# Side-chain replacements in a minibinder against a bacterial acetyltransferase

The target is a bacterial acetyltransferase.

Target sequence: MEKFTIEAVKSLTRKELDELCDVLVDCVEGGASVSFMLPIERRTAVEFWTGVVAGAADGKRVLLIAKDEAGCIGTVQILLDQPENQPHRGDLAKMLVHRRARGRGVGAALLRHAEAAALRAGKSLLVLDTANPAAERLYERGGWIACGLIPNYALMPDGPLCATRLYYKQLAPPGHALSTQDS

Starting binder sequence: GKEEILEIARVFSKTPFESPQDMIDTFKDLIYEAKEAGVEEKLIKQLEEIYESLKKNVKEGKKMLKKFLKENQ

Modelled complex:
């Protein structure tokens, strides 16, 4: 079983950027409803990751990447920059695992590391939504609580509408998060 | 490293797992990650003791975990 590591990053090497583009394209071509439509162009992926890493460098998000010996195999983000009346909330977004790394526990590890990173960033509440049944099971196994289903929420990459399911997880008592951010 | 493993364990201790088996499996995975991260053997053994306790008696295992985290603040 091939080993992997998970790391929070505030910059990407050219190689990492290229590999994250491969991850995004792979997931969208595999049907992941993650804000992109088919056909997905390489330059669209480059522009996306360039913006994401700029946000990580600015402290507006946490960007986690998973790597094995062959390179990047998965990623997830925590969106830290929230409305002023919600400083305790983070959003988990863009959980992506390349098909070559499926079934190795990469998603579960990314989720655990994302939750720890969010707590360290002073967040006491995480929220997410997903259209992916496998992801629903991942989050439920991780102690996330389903709290709604919105039909016809987004398009699948190939065009049909799909629902999204809303989840949340309390990481700490409310109010704890307001004084400890240091991004 | 050690600090990241401890942060994951702190989130674990506060997580309301729906399934006891998912909780147990998640803790087993944490031990595997700690070993891969090169965490010292003493801590690995403490985590393994907690794991065995969780399998036998969840309440007692959780008590052991809270004590472990307090000792490693």
């Amino acid at each position: 079983m091939e080993k992997f590591t998970i790391e929070a990053v505030k910059s990407l090497t050219r190689k990492e950027l290229d590999e994250l583009c491969d991850v995004l394209v792979d997931c969208v071509e595999g049907g992941a409803s993650v804000s992109f439509m088919l056909p997905i162009e390489r330059r669209t992926a480059v522009e996306f990751w360039t913006g994401v890493v700029a946000g990580a460098a600015d402290g507006k998000r946490v960007l986690l990447i998973a790597k094995d010996e062959a390179g990047c195999i998965g990623t997830v983000q925590i969106l830290l920059d929230q409305p002023e009346n919600q400083p305790h909330r983070g959003d988990l977004a863009k959980m992506l695992v390349h098909r070559r790394a499926r079934g190795r526990g990469v998603g579960a590890a990314l989720l655990r590391h994302a939750e720890a990173a969010a707590l360290r960033a002073g967040k006491s509440l995480l929220v997410l939504d997903t259209a992916n049944p496998a992801a629903e099971r991942l989050y439920e196994r991780g102690g996330w609580i389903a709290c709604g289903l919105i039909p016809n929420y987004a398009l699948m990459p190939d065009g049909p509408l799909c629902a999204t399911r809303l989840y949340y997880k309390q990481l700490a008592p409310p109010g704890h998060a307001l004084s400890t951010q240091d991004s | 490293g050690k600090e990241e493993i401890l942060e994951i364990a702190r989130v674990f201790s506060k997580t309301p797992f729906e399934s006891p088996q998912d909780m147990i499996d998640t803790f087993k995975d944490l031990i595997y990650e700690a070993k891969e991260a090169g965490v010292e053997e003493k801590l690995i053994k403490q985590l393994e003791e907690i794991y065995e306790s969780l399998k036998k008696n969840v309440k007692e295992g959780k008590k052991m975990l809270k004590k472990f985290l307090k000792e490693n603040q």

All structures and outcomes here come from computation, not from experiment.

## The connecting loop and the helices on either side

Step 1. Is the binder variant V11A/T15S predicted to bind better than, worse than or the same as the starting design, which serves as the baseline?

Result: Worse. In the baseline, binder Val11 in helix 1 rests against target Glu115 and Leu119, while binder Thr15 in the loop touches target Lys169 and hydrogen-bonds to it. The variant cannot be placed reliably on the target. Both replacements remove carbon and may loosen the fit, but this pair cannot show which matters.

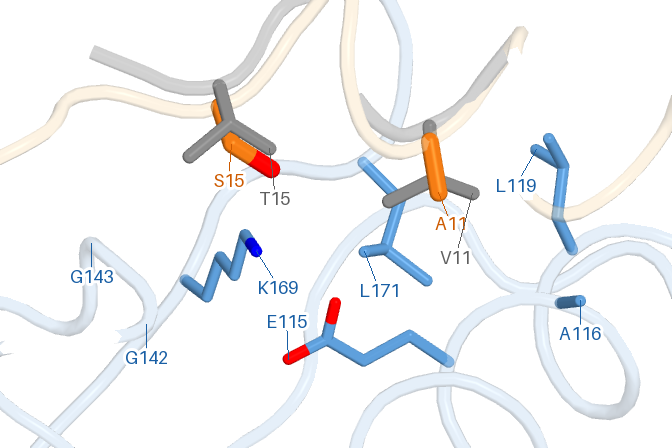
V11A/T15S is overlaid on the baseline pose, with old side chains in gray, new ones in orange and target residues, including Glu115, Leu119 and Lys169, in blue. In every panel, a dashed line is a polar contact in that particular model; the discussion ignores those that don't recur across predictions.

Step 2. How does the E33L variant bind the target compared with the baseline?

Result: It is predicted to bind more weakly. Binder Glu33 in helix 2 forms a salt bridge with target Arg112 and a hydrogen bond with target His113. A leucine side chain can make neither, which may be why no dependable binding arrangement emerges.

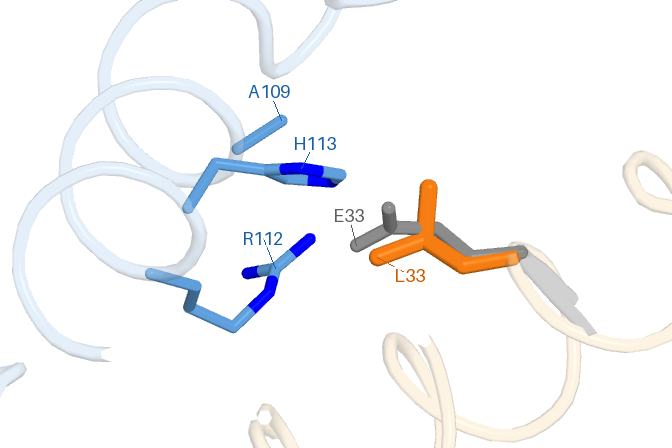
E33L is overlaid on the baseline pose beside target Ala109, Arg112 and His113.

Step 3. Is the interaction with the target likely to be reinforced by D22M/D25L?

Result: No, it is likely undermined. In helix 2, binder Asp22 lies against target Arg141 and forms a salt bridge with it, while binder Asp25 only grazes that arginine. With both made hydrophobic, the binder's position becomes uncertain. Losing negative charge beside the arginine is a plausible cause, though neither replacement is tested alone.

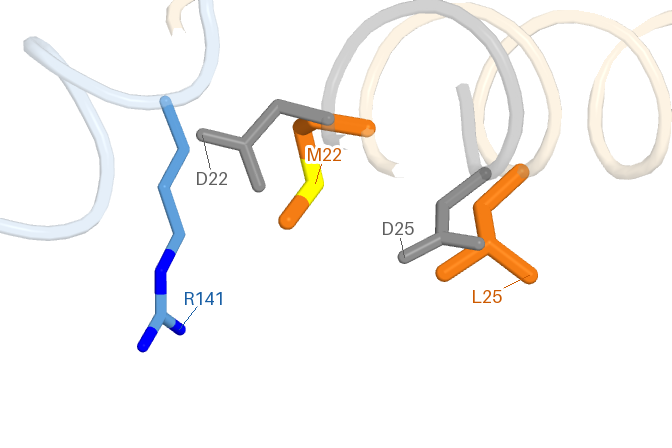
D22M/D25L is shown with target Arg141.

Step 4. How does T15Y alter the way the binder recognises the target?

Result: Predicted recognition worsens. Binder Thr15 offers target Lys169 a hydrogen bond and close contact, whereas the tyrosine variant has no well-defined placement. Tyrosine also has a hydroxyl, but carries it at the end of a large ring that may not suit this space.

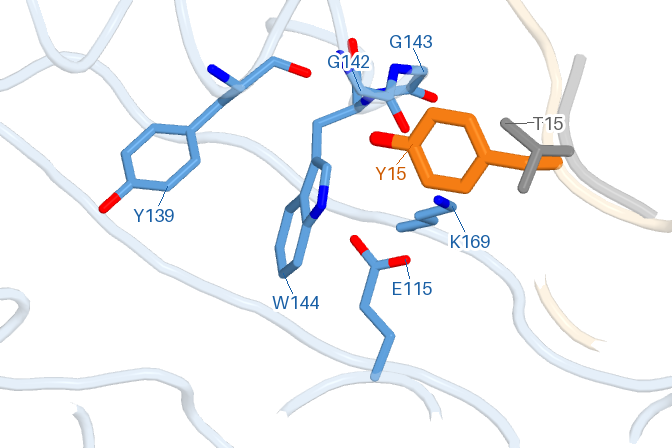
T15Y is overlaid on the baseline pose near target Tyr139, Trp144 and Lys169.

Step 5. Is binding gained or reduced with E33D?

Result: Neither; predicted binding is about the same. Binder Asp33 keeps the salt bridge to target Arg112 and touches target His113 instead of hydrogen-bonding to it. Binder Asp29 also settles against that arginine. Set beside E33L, this suggests that charge matters more than length at position 33. The starting design remains the baseline.

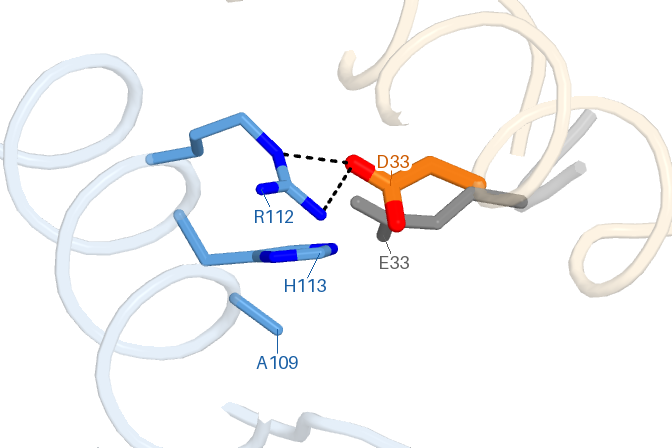
E33D is shown with target Ala109, Arg112 and His113.

Step 6. Is T15S on its own better than, worse than or the same as the baseline for binding?

Result: Worse, by prediction. Serine keeps a hydroxyl, yet the model gives no trustworthy complex in which to look for the bond to target Lys169. Since both serine and tyrosine fall short, threonine's compact, branched shape probably matters. This replacement alone could also account for the outcome of step 1.

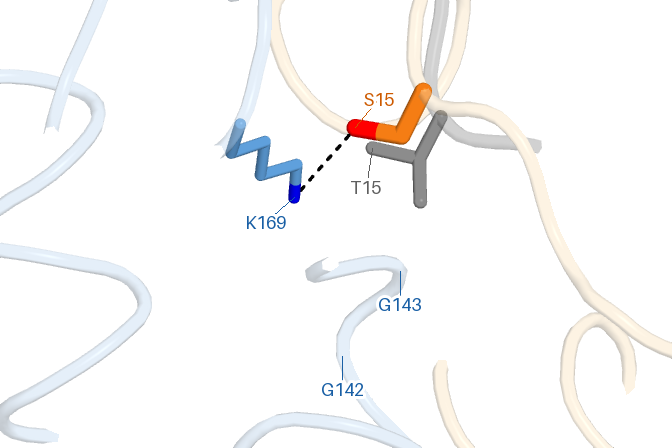
T15S is shown with target Gly142, Gly143 and Lys169.

Step 7. How does the V11L variant bind compared with the baseline?

Result: It is expected to bind more weakly. Binder Val11 fits against Glu115 and Leu119 on a target helix, and with leucine the docking is unresolved. Both side chains are hydrophobic, so leucine's greater length or different branching is the likelier problem.

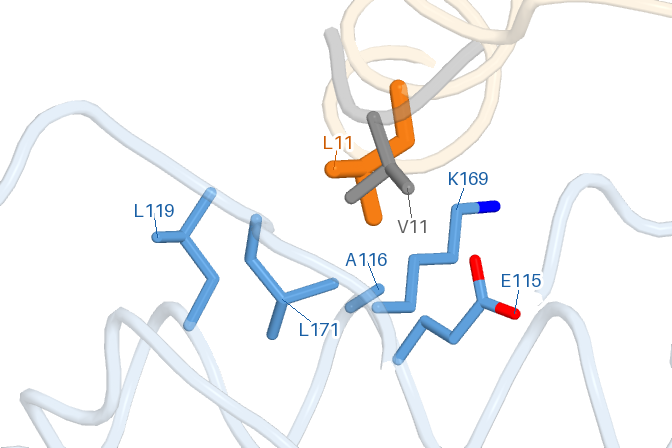
V11L is shown with target Glu115, Leu119 and Leu171.

## The target's Arg112–Arg120 helix and N-terminal segment

Step 8. Is the interaction likely to be reinforced by E7D/E33D?

Result: Yes, it is predicted to be greatly reinforced. Binder Glu7 in helix 1 rests on target Ala116; Asp7 keeps that contact and adds a salt bridge to target Arg120. Binder Asp33 still pairs with target Arg112 but lacks the hydrogen bond to target His113.

Elsewhere, binder Val11 gains contact with target Leu171, and binder Asp29 with target Arg112. Binder Glu36 loses its packing against target Lys3, and binder Glu18 comes near the like-charged target Glu140. Because E33D alone changes little, the gain probably comes from E7D and its salt bridge, although the two replacements may cooperate. Both are carried into the new baseline.

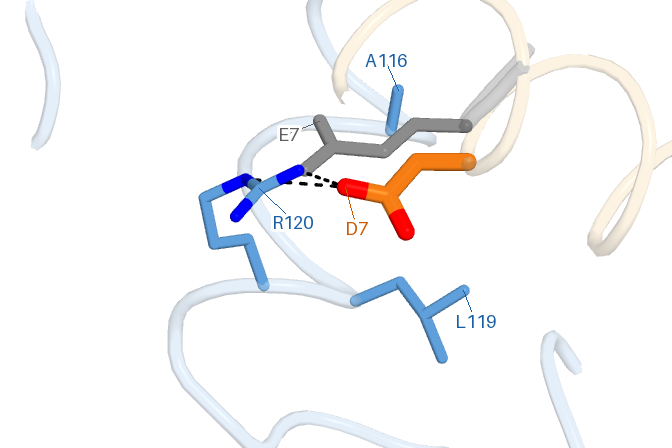
E7D is shown with target Ala116, Leu119 and Arg120.

Step 9. How does F17T/E36D alter recognition of the target?

Result: Computed recognition worsens sharply. In the baseline, binder Phe17 in the loop only brushes target Arg141, and binder Glu36 in helix 2 hardly reaches target Lys3. The variant has no reliable bound position. Such faint contacts do not explain so large a drop, and neither replacement can be singled out.

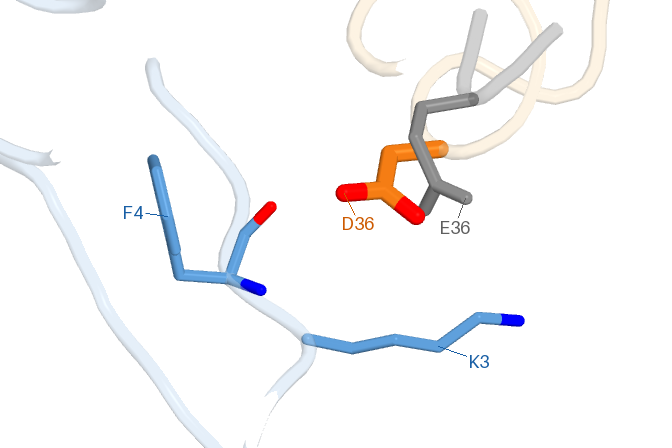
E36D is shown with target Lys3 and Phe4.

Step 10. Is binding gained or reduced with I8K/F17K?

Result: Predicted binding is greatly reduced. Binder Ile8 in helix 1 nestles against target Arg112 and His113, while binder Phe17 skims target Arg141. Two lysines would bring positive charge near these arginines, which may be why no convincing complex forms. This step and the previous one both remove Phe17, so its ring could have a structural role, but neither isolates it.

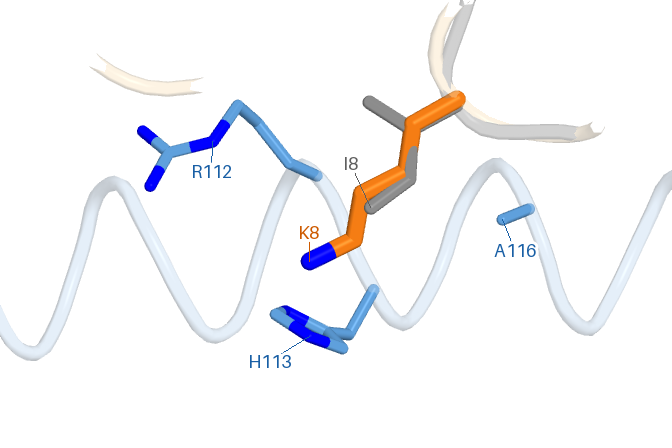
I8K is overlaid on the baseline pose beside target Arg112, His113 and Ala116.

Step 11. For binding the target, is E36Q better than, worse than or the same as the baseline?

Result: Better, according to the prediction. Where binder Glu36 makes only glancing contact with target Lys3, Gln36 hydrogen-bonds to the backbone of target Phe4. Binder Asp33 also comes to rest against target His113. Glutamine's amide can donate a hydrogen bond as well as accept one, which may suit this stretch of backbone better than a carboxylate does. E36Q joins the baseline.

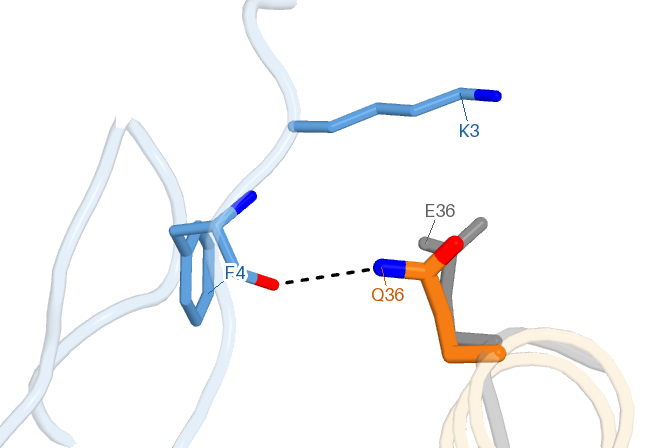
E36Q is shown with target Lys3 and Phe4.

Step 12. How does the D7L/T26S variant bind relative to the baseline?

Result: It is modelled as binding far more weakly. Binder Leu7 touches target Ala116, Leu119 and Arg120, but the salt bridge to that arginine is gone. In helix 2, binder Thr26 lightly meets target Arg112 and Arg141, whereas Ser26 has no consistent partner. Binder Tyr32 gains contact with target Met1, and binder Asp33 loses contact with target His113. Extra packing seems a poor substitute for the charge pair, though T26S may share the blame.

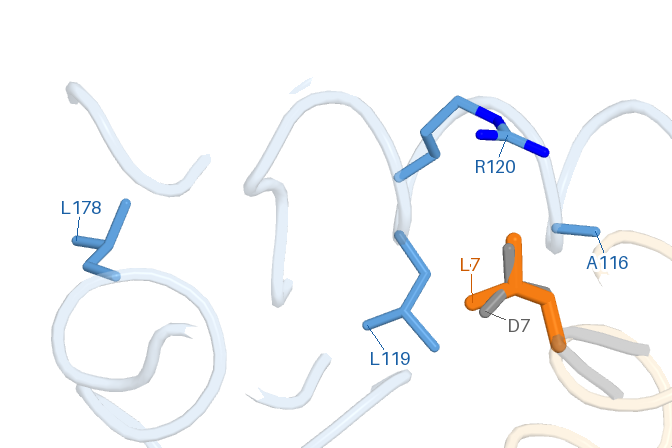
D7L is shown with target Ala116, Leu119 and Arg120.

## Helix 1 and the region around the binder's loop

Step 13. Is D7P/E18Q likely to reinforce the interaction?

Result: No, it is likely to undermine it severely. In the baseline, binder Asp7 contacts target Ala116 and pairs with target Arg120, while binder Glu18 in the loop scarcely meets target Glu140. The variant's placement is uncertain. Proline removes the charge, as leucine does, and may also distort helix 1. The effect of E18Q cannot be separated out.

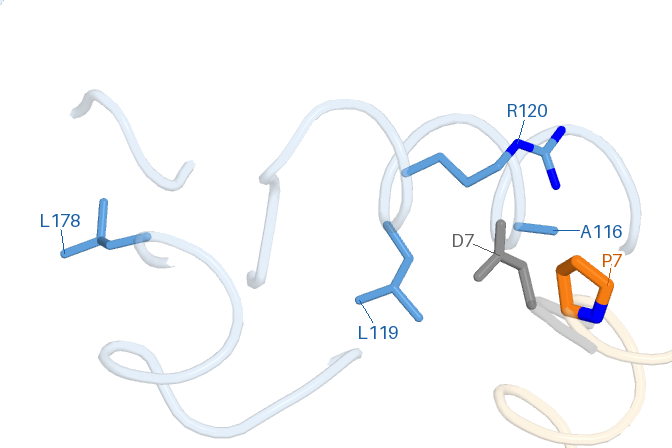
D7P is shown with target Ala116, Leu119 and Arg120.

Step 14. How does P16L/D33Q change the way the binder recognises the target?

Result: Predicted recognition becomes much worse. Binder Pro16 has only marginal contact with target Gly143, while binder Asp33 pairs with target Arg112 and leans on target His113. The model settles on no clear arrangement for the variant. Losing the acid at position 33 would fit the E33L result, but replacing proline may also make the loop more flexible.

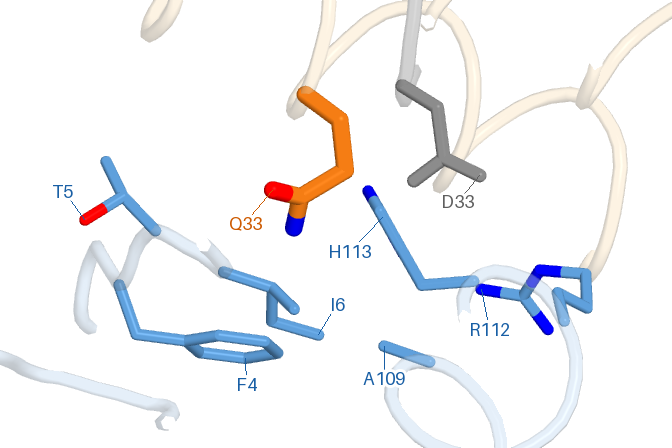
D33Q is shown with target Ala109, Arg112 and His113.

Step 15. Is binding gained or reduced with K14Y?

Result: Gained, by prediction. Binder Lys14, at the end of helix 1, only skirts target Gln170, Leu171 and Pro173. Tyr14 lies against these residues and target Ala172, although binder Asp33 loses its contact with target His113. A broad aromatic ring probably covers this largely nonpolar patch better than a flexible, charged chain. K14Y is kept.

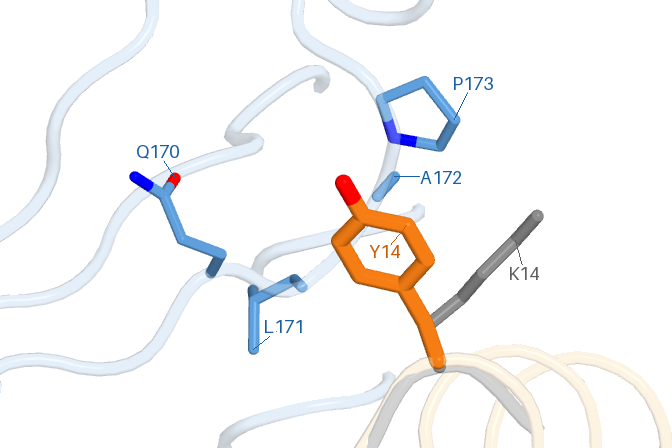
K14Y is shown with target Gln170, Leu171, Ala172 and Pro173.

## The interface as a whole

The best design in the series carries E7D/K14Y/E33D/E36Q. It is predicted to bind far better than the starting design, and its interface is modelled with confidence.

Final binder sequence: GKEEILDIARVFSYTPFESPQDMIDTFKDLIYDAKQAGVEEKLIKQLEEIYESLKKNVKEGKKMLKKFLKENQ

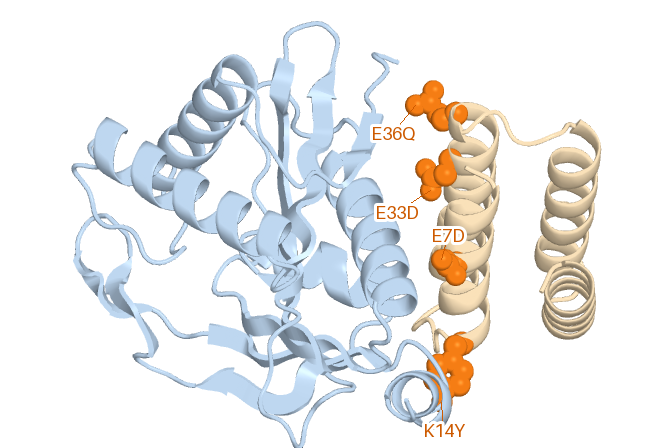
The final complex shows the target in pale blue and the binder in pale orange, with side chains that differ from the start as orange spheres.

The predictions favor acidic binder residues opposite the target's arginines. Binder Asp7 and Glu3 pair with target Arg120, and binder Asp29 and Asp33 with target Arg112. Aspartate appears preferable at position 7, while either acid serves at position 33 in the starting design. Binder Asp22 sits against target Arg141.

They also favor closely fitted packing: binder Ile8 against target Arg112 and His113, a compact Val11 against target Glu115, Leu119 and Leu171, and an aromatic Tyr14 across target Gln170 to Pro173. Neutral polar residues complete the interface, with binder Thr15 hydrogen-bonding to target Lys169 and binder Gln36 to the backbone of target Phe4.

The predictions disfavor leucine at binder position 11 or 33, and serine or tyrosine at position 15. Less directly, because the evidence comes from paired replacements, they argue against removing the acids at positions 7, 22 and 25, placing lysines near the target's arginines, putting proline in helix 1, or replacing the binder's Pro16 or Phe17.